# Antibody Fv designs against an ASCH domain-containing protein

The target is an ASCH domain-containing protein from Lewinellaceae: MSKAASILPIPVKRESFDAILAGTKKEEYRAFSPFWISRLATVNDQGEIESLREYDIVRFRHGSSSNSRIMDVEFKKIVIEEYTDEPEDSEERYGFAIILGEVLQTENV

The starting Fv, with each chain numbered sequentially: VH: EVQLVESGGGLVQPGRSLKLSCLASGSAFKDSQMKWIRQAPGKGLEWVASIQEDGDLKYYADTVKGRFTISRDNARNTLYLQMTSLRSEDTALYYCAALFEDEDGELREFWGPGTVVTVSS VL: EIVLTQSPTTMAASPGEKVTLNCLASSSVFYVTWYQQKSGASPKLWIYGASKLSSGVPNRFSGSGSGTSYSLAISSMEAEDVATYYCLHTDPSQPQTFGAGTKLELK

A model of the two together, with the target as the first chain:
């Protein structure tokens, strides 16, 4: 438990940034990869997901480092999605959906 | 994209302390998982410690646990390694590395050139 | 702790030869990551995920494996491929462990 807000930083393309800012995109998807599992989940000794992490804010960044647009969005929850058209051992079989709430603040927008 | 520069290495006697720094250029530091890796002269790579993007989760190799502390200052784009109770087996070139996934979904990892730590009487 | 055993320790190959480097984990891992390190240089991320090549890695490289057994292959050896290759265990909840490396030389 932390007194400071926990932040999930995500770089995104212009189209995703704009859609989230406009409120037309309410979910952000990420691959079921070790990098994203480490950020979005807790795993047991057998490499199986035990739980999904919680955050206060999703911080989206778009653009070059000197002029990056930044948008803080309310984090709601993480959902694991199964894509049954993919082989069972495929890394594309599963994915994360990050459910978003309200835009909380922006920088350089 | 990201450039990393380590500093703070040097020659020290066993039992002494050193603090390494790794300065990052560019805005991707805050989006990166950071780690320290060392390489003794003529030897392979050894992971030392890792820290999550917000500094909340830290992991250490058993060989350094209790003696080394990893930390980061996201406002200053700097990663640190506080080393105490140094031993001759800690002699190595110390690299910092930044790992992140870019906006196209490609995993990126950048390494600095390293800073030399020599622990000798 | 998971131990990664790389074989062979040293390998020499002529230009054009196929090269296969092996990484065996002491227990099942999610996957391994491969690094290339040339003499006097910092390591580079080479192969990650389910055999994905890092940006700039030539298509003659490939990665494969699952569970405990992983391989890095070069379909046709080039002089620029001379390096030491390391595998790394990247299980999110456990300490990271490098293999001891395979030194690839030009015959």
């Amino acid at each position: 438990m932390s007194k400071a807000a926990s932040i999930l930083p995500i770089p995104v393309k212009r189209e995703s940034f704009d859609a989230i800012l406009a409120g037309t995109k309410k979910e952000e998807y990420r691959a079921f990869s070790p990098f994203w599992i480490s950020r979005l989940a807790t795993v047991n000794d057998q490499g199986e997901i035990e739980s999904l992490r919680e955050y206060d804010i999703v911080r989206f960044r778009h653009g070059s480092s000197s002029n990056s647009r930044i948008m803080d969005v309310e984090f709601k929850k993480i959902v694991i999605e199964e894509y049954t058209d993919e082989p069972e051992d495929s890394e594309e079989r599963y994915g994360f959906a990050i459910i978003l709430g309200e835009v909380l603040q922006t920088e350089n927008v | 994209e990201v450039q990393l520069v380590e500093s703070g290495g040097g020659l020290v006697q066993p039992g002494r302390s050193l603090k390494l720094s790794c300065l990052a250029s560019g805005s991707a530091f805050k989006d990166s998982q950071m780690k320290w890796i060392r390489q003794a002269p003529g030897k392979g790579l050894e992971w030392v410690a890792s820290i999550q993007e917000d500094g909340d989760l830290k992991y250490y190799a058993d060989t350094v646990k209790g003696r080394f502390t990893i930390s980061r200052d996201n406002a200053r784009n700097t990663l640190y390694l506080q080393m105490t109770s140094l031993r001759s087996e800690d002699t190595a070139l110390y690299y910092c590395a930044a790992l992140f996934e870019d906006e196209d979904g490609e995993l990126r990892e950048f390494w600095g050139p390293g800073t030399v730590v020599t622990v000798s009487s | 702790e998971i131990v990664l055993t790389q074989s062979p320790t040293t390998m020499a190959a002529s230009p054009g030869e196929k090269v296969t480097l092996n990484c065996l984990a002491s227990s099942s891992v999610f996957y391994v990551t491969w690094y290339q390190q040339k003499s006097g240089a910092s390591p580079k991320l080479w192969i990650y995920g389910a055999s994905k090549l890092s940006s700039g890695v030539p298509n003659r490289f490939s990665g494969s494996g699952s569970g405990t057994s992983y391989s890095l292959a070069i379909s046709s050896m080039e002089a620029e491929d001379v390096a030491t290759y390391y595998c790394l265990h990247t299980d999110p909840s456990q300490p990271q462990t490098f293999g001891a490396g395979t030194k690839l030389e030009l015959k």

All structures and changes in binding described here come from prediction, not from experiment.

## 1. Heavy-chain E101R

The first mutant, heavy-chain E101R in CDR-H3, was predicted to bind far more weakly than the starting design, which remained the current lead. The glutamate had rested against F35 and W36 in a target helix and formed a hydrogen bond with W36. With arginine, the complex could not be modelled with confidence, so any explanation is an inference. Arginine is longer, cannot accept a hydrogen bond through its side chain, and would bring positive charge close to the target's R30.

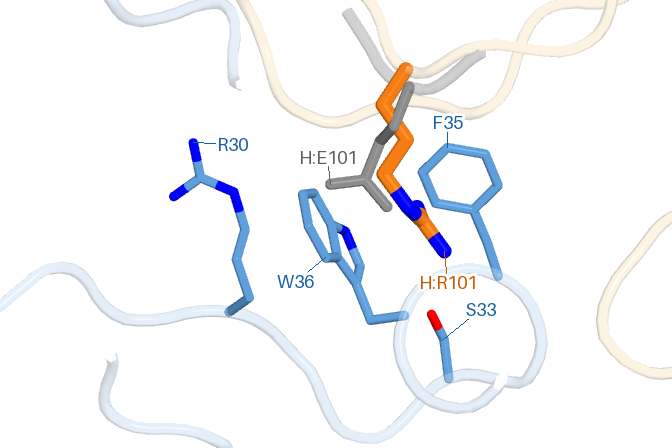
Heavy-chain E101R is overlaid on the earlier design's pose near target R30, F35 and W36, with the old side chain gray, the new one orange and the target's residues blue. The close-ups each come from a single predicted structure, whose polar contacts are dashed; a bond that most other predictions lack is treated as absent in the text.

## 2. Heavy-chain D56R

With heavy-chain D56R in CDR-H2, computed binding went up, and this mutant became the current lead. The aspartate had made no consistent contact, whereas the arginine reached S6 near the target's N-terminus. It also came close to the target's K3, a pairing of positive charges that would normally be unfavorable. The extra reach may have outweighed that repulsion, but the contacts explain the gain only in part.

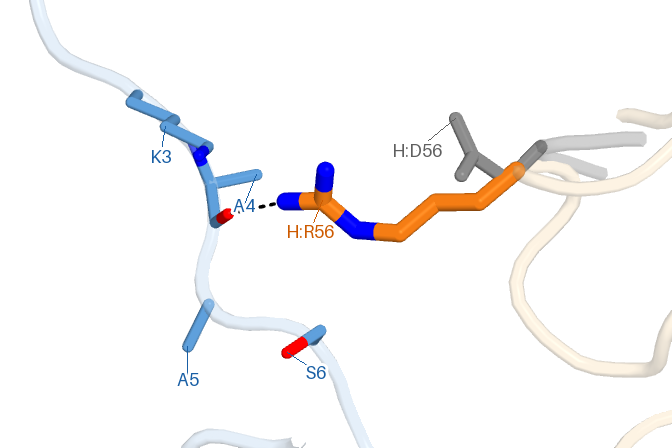
Heavy-chain D56R is shown with target K3, A4, A5 and S6.

## 3. Heavy-chain E103W and light-chain S93M

Pairing heavy-chain E103W in CDR-H3 with light-chain S93M in CDR-L3 was predicted to impair binding severely, and neither edit was kept. In the current lead, the glutamate lay against the target's V12 and K13, and the serine touched the target's V43. The mutant gave no reliable bound structure. A rigid indole may have been too bulky beside that target loop, though the methionine could also have been responsible.

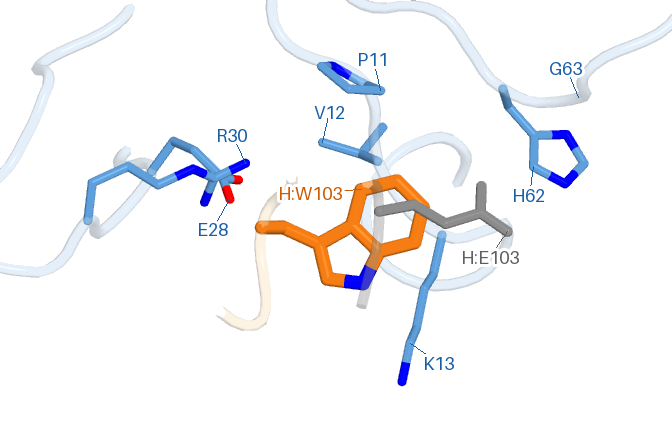
Heavy-chain E103W is overlaid on the earlier design's pose beside target P11, V12, K13 and R30.

## 4. Heavy-chain E101V and light-chain G49Y

Predicted binding was weaker with heavy-chain E101V and light-chain G49Y, so the current lead stood. Valine still touched the target's F35 but lost both the packing and the hydrogen bond with W36. In CDR-L2, the tyrosine reached target S33 and P34, where glycine had only grazed target E91. Elsewhere, heavy-chain Q33 lost its contacts with target F35 and S38, and light-chain S93 left target V43.

A short side chain with no hydrogen-bond acceptor seems a poor match for W36. The tyrosine may also have displaced neighboring loops, however, so the loss cannot be assigned to either edit.

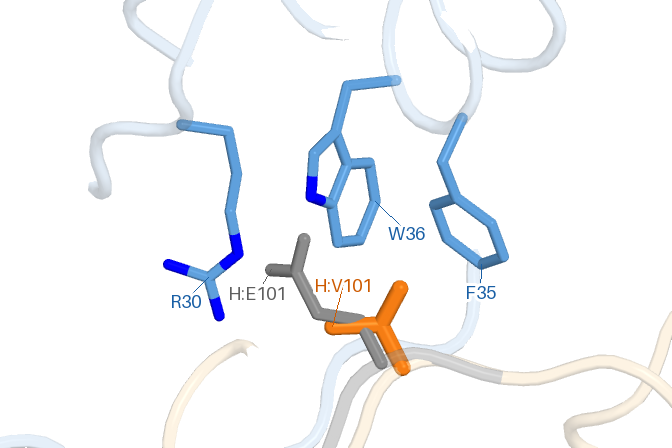
Heavy-chain E101V is shown with target R30, F35 and W36.

## 5. Heavy-chain D31E and E53F

Heavy-chain D31E and E53F together made predicted binding much stronger, and the mutant became the current lead. In CDR-H1, the longer E31 kept the salt bridge to target R61 while adding packing on target P9 and a backbone hydrogen bond with target R39. In CDR-H2, F53 gave up the glutamate's salt bridge to R39, stayed against P9 and R39, and extended to target Y55.

Heavy-chain Q52 gained a hydrogen bond to target S38, and light-chain P92 gained contact with target P34. Meanwhile, heavy-chain Q33 lost target F35 and S38, and heavy-chain E103 lost target K13. Proline, tyrosine and the hydrocarbon stem of arginine offer a good surface for a nonpolar side chain. Fuller coverage of this patch plausibly drove the gain, although neither edit was tested alone.

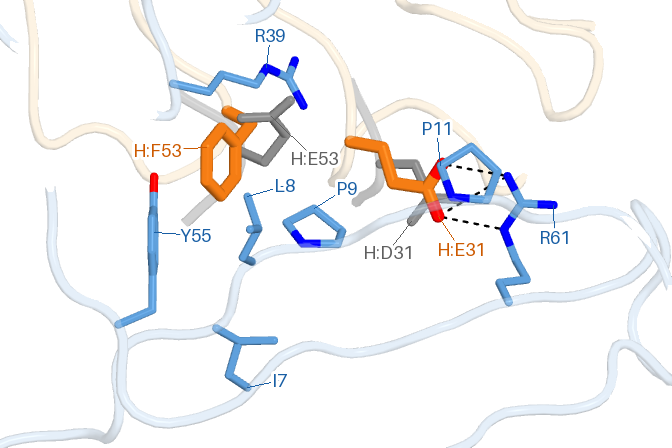
Heavy-chain E53F and D31E are shown with target P9, R39, Y55 and R61.

## 6. Heavy-chain F53V and E101Q

Computed binding stayed about level with heavy-chain F53V and E101Q, and the edits were not carried forward. Valine retained target P9 and R39 but fell short of Y55. Glutamine reproduced the glutamate's packing on target F35 and W36, along with the hydrogen bond to W36. Heavy-chain Q52 added contacts with target R39 and the backbone of S38, and heavy-chain D54 formed a hydrogen bond to target S6.

Unless gains and losses cancelled, neither the ring at heavy-chain 53 nor the charge at heavy-chain 101 was essential. Glutamine shares glutamate's length and ability to accept a hydrogen bond, a combination that arginine and valine both lack.

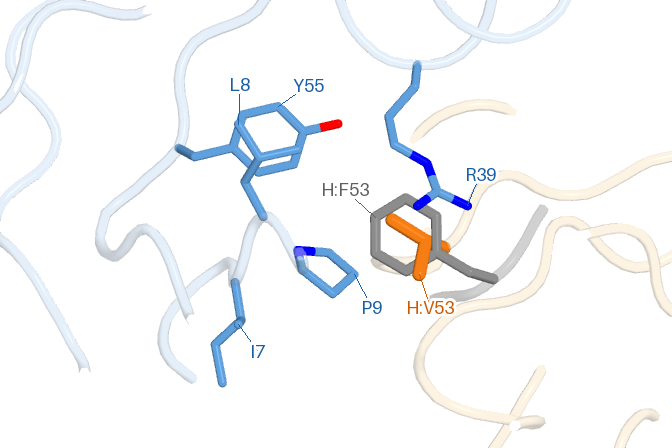
Heavy-chain F53V is shown with target P9, R39 and Y55.

## 7. Heavy-chain L57D and G105E

The combination of heavy-chain L57D and G105E was predicted to improve binding, and it became the current lead. In CDR-H2, leucine had simply leaned on the target's R53, whereas aspartate formed a salt bridge with it. In CDR-H3, glutamate replaced a glycine that had no steady partner, packing against the target's R30 and pairing with its charge. Heavy-chain E101 also gained a salt bridge to R30, and heavy-chain D104 settled against target K13.

There were possible costs, since heavy-chain E105 sat near target E28 and heavy-chain R56 now sat near target R53. Matching the target's arginines with carboxylates apparently outweighed these like-charge pairings, but each edit's share is unknown.

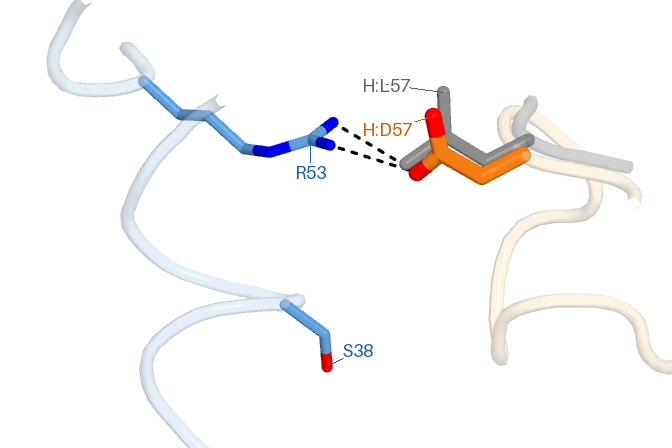
Heavy-chain L57D is shown with target S38 and R53.

## 8. Light-chain P92M

Light-chain P92M in CDR-L3 was expected neither to help nor to hurt, and proline was retained. Proline had touched both P34 and I37 on the target helix, while methionine touched only I37. A larger, more flexible hydrophobic side chain thus seemed to be accommodated without covering more of the helix.

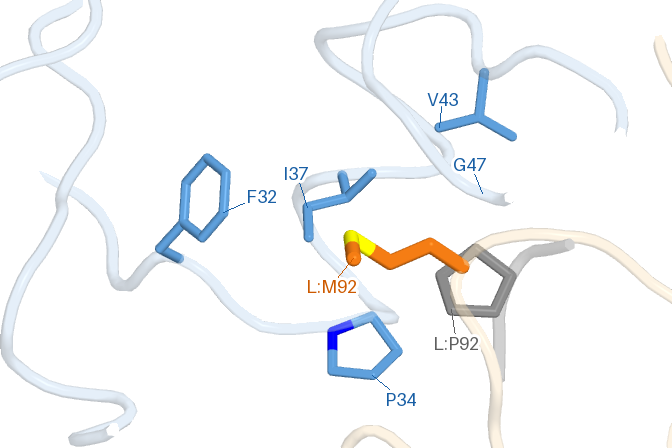
Light-chain P92M is shown with target P34, I37 and V43.

## 9. Heavy-chain E103A and light-chain P92M

Combining heavy-chain E103A with light-chain P92M left predicted binding essentially unchanged, and the current lead stayed in place. Alanine touched target P11 and V12 just as glutamate had, suggesting that this contact needed little of the side chain. Methionine again lost target P34 and kept I37, this time also reaching V43. Heavy-chain E105 no longer lay close to target E28, but that relief brought no net benefit.

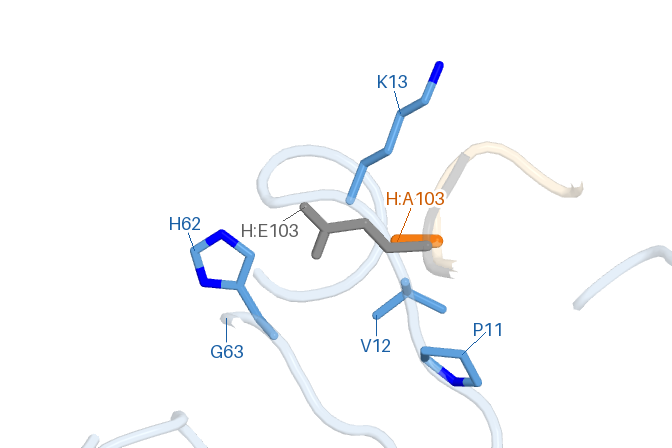
Heavy-chain E103A is shown with target P11, V12 and K13.

## 10. Light-chain Y31R and S93R

The mutant carrying light-chain Y31R and S93R matched the current lead in computed binding and was set aside. In CDR-L1, arginine kept the tyrosine's contact with target P34 and replaced its hydrogen bond to target E91 with packing and a salt bridge. Light-chain R93 lay against target Q46 and G47, where serine had only brushed V43, N44 and G47. Light-chain P92 lost target P34. The new salt bridge may have been worth little more than the hydrogen bond it replaced.

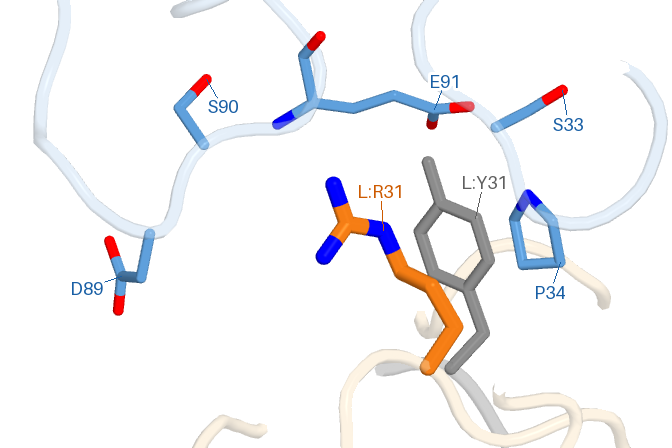
Light-chain Y31R is shown with target S33, P34 and E91.

## 11. Light-chain Y31R

On its own, light-chain Y31R made no appreciable difference to predicted binding and was not adopted. Arginine packed against target P34 and E91, but the tyrosine's hydrogen bond was gone and no salt bridge took its place. Charge pairing with E91 therefore looked unreliable, and contact with P34 was the feature both side chains shared.

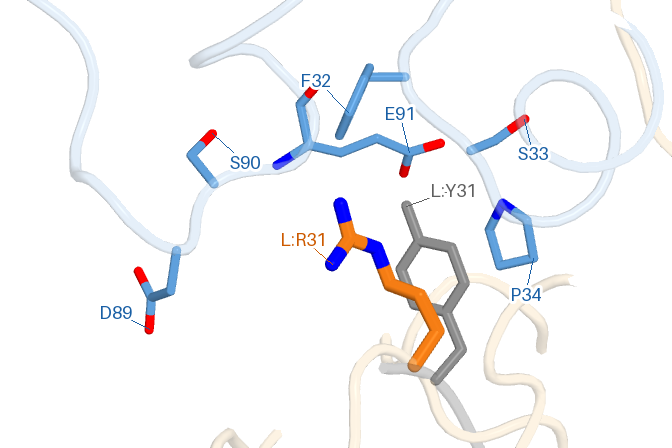
Light-chain Y31R is shown with target P34, D89, S90 and E91.

## 12. Heavy-chain D104E

Computed binding held steady with heavy-chain D104E in CDR-H3, so the aspartate stayed. The longer glutamate kept the packing against target K13 and added a salt bridge to it, while light-chain Y31 gained packing on target E91. An ion pair between flexible side chains often contributes little when it must compete with water, which may have been the case here.

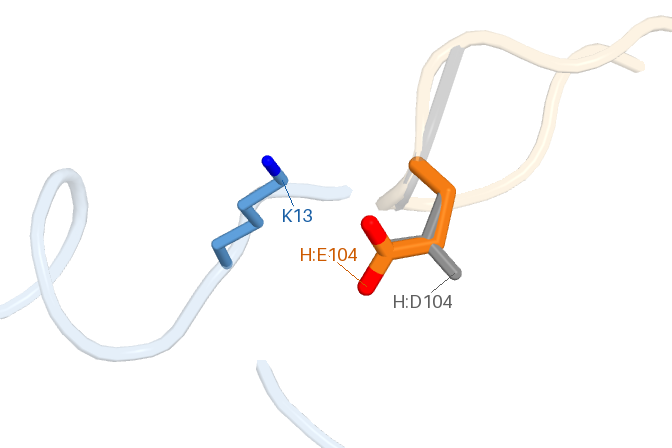
Heavy-chain D104E is shown with target K13.

## 13. Light-chain F30L and Y31D

Light-chain F30L and Y31D together had little effect on predicted binding, and neither was kept. The phenylalanine had spread across target F32, S33, P34 and I37, whereas leucine reached only P34. Aspartate also held on to P34 but lost the hydrogen bond to target E91. Heavy-chain R56 moved away from target R53, which may have offset some of the loss. Otherwise, these CDR-L1 rings seem to have contributed less than their contacts suggested.

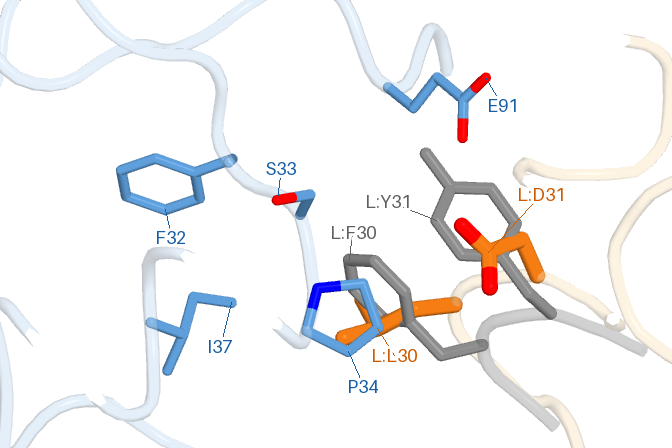
Light-chain F30L and Y31D are shown with target F32, S33, P34, I37 and E91.

## 14. Heavy-chain E103A

Tested alone, heavy-chain E103A gave predicted binding comparable to that of the current lead and did not replace it. Packing on target P11 and V12 survived, and heavy-chain E105 again moved away from target E28. The carboxylate at heavy-chain 103 therefore appeared dispensable. This fits a site that accepts a small side chain but may lack room for tryptophan, though that edit was never isolated.

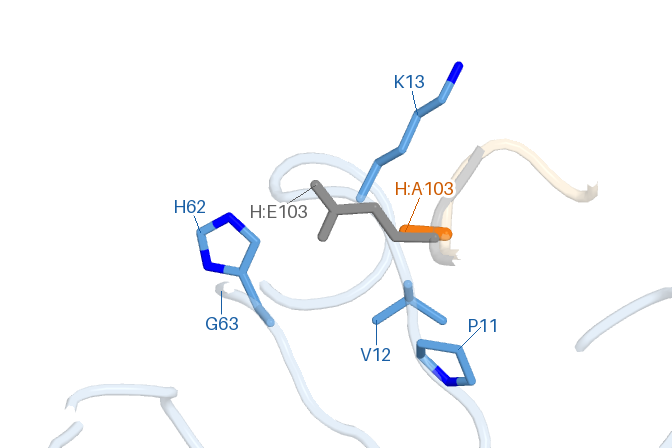
Heavy-chain E103A is shown with target P11, V12, K13 and H62.

## 15. Heavy-chain S32A

Heavy-chain S32A in CDR-H1 left computed binding about where it was, and serine was kept. Both side chains made only glancing contact with target R39, so removing the hydroxyl probably cost no useful interaction.

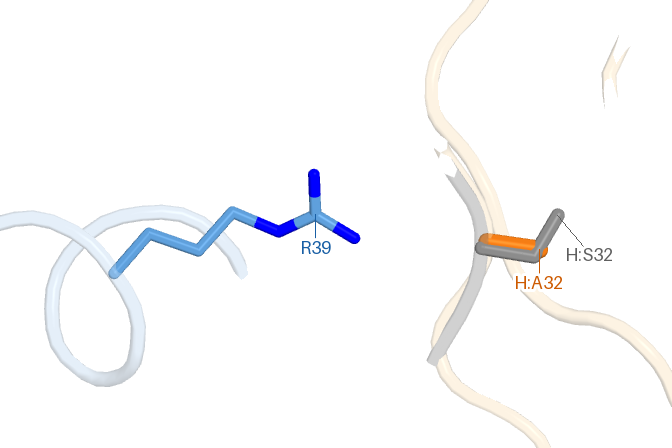
Heavy-chain S32A is shown with target R39.

## The best design and what this target wants

The best design came from mutant 7 and carried heavy-chain D31E, E53F, D56R, L57D and G105E, with the light chain unchanged. Its interface was modelled with confidence, and its predicted binding was much stronger than that of the starting design.

Its sequence was: VH: EVQLVESGGGLVQPGRSLKLSCLASGSAFKESQMKWIRQAPGKGLEWVASIQFDGRDKYYADTVKGRFTISRDNARNTLYLQMTSLRSEDTALYYCAALFEDEDEELREFWGPGTVVTVSS VL: EIVLTQSPTTMAASPGEKVTLNCLASSSVFYVTWYQQKSGASPKLWIYGASKLSSGVPNRFSGSGSGTSYSLAISSMEAEDVATYYCLHTDPSQPQTFGAGTKLELK

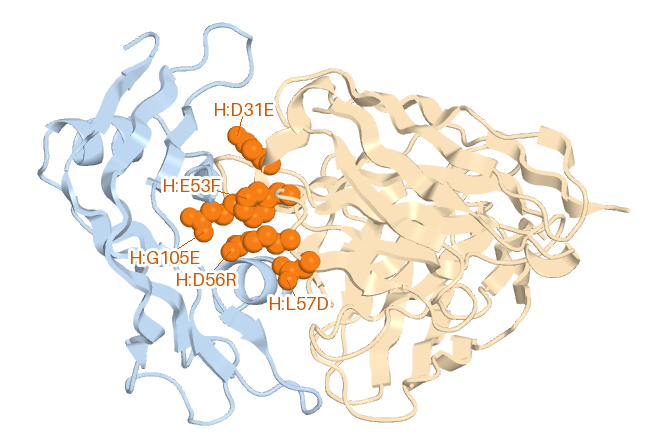
The final complex is shown with the target pale blue, the binder pale orange and the side chains that differ from the start as orange spheres.

The predictions favored a binder that covered the target's helix from P34 to R39 and met the surrounding arginines with acidic side chains. Heavy-chain L99, E101 and L107 converged on target F35. At heavy-chain 101, the preference appeared to be for a hydrogen-bond acceptor long enough to reach target W36, either glutamate or glutamine. Heavy-chain Q52 supplied a hydrogen bond to target S38.

The largest predicted gain paired a glutamate at heavy-chain 31, bridging to target R61, with a nonpolar residue at heavy-chain 53 over target P9 and R39. Phenylalanine served there, and valine appeared tolerable. Carboxylates at heavy-chain 57 and 105, facing target R53 and R30, were favored as a pair. Arginine was preferred to aspartate at heavy-chain 56, for reasons that remained unclear.

Light-chain 30, 31 and 92 covered the area around target P34 and I37 and tolerated several side chains without predicted gain. Extra salt bridges to target K13 or E91 also offered no clear advantage. The predictions argued most directly against arginine at heavy-chain 101. They also disfavored valine there combined with light-chain G49Y and, strongly, heavy-chain E103W combined with light-chain S93M.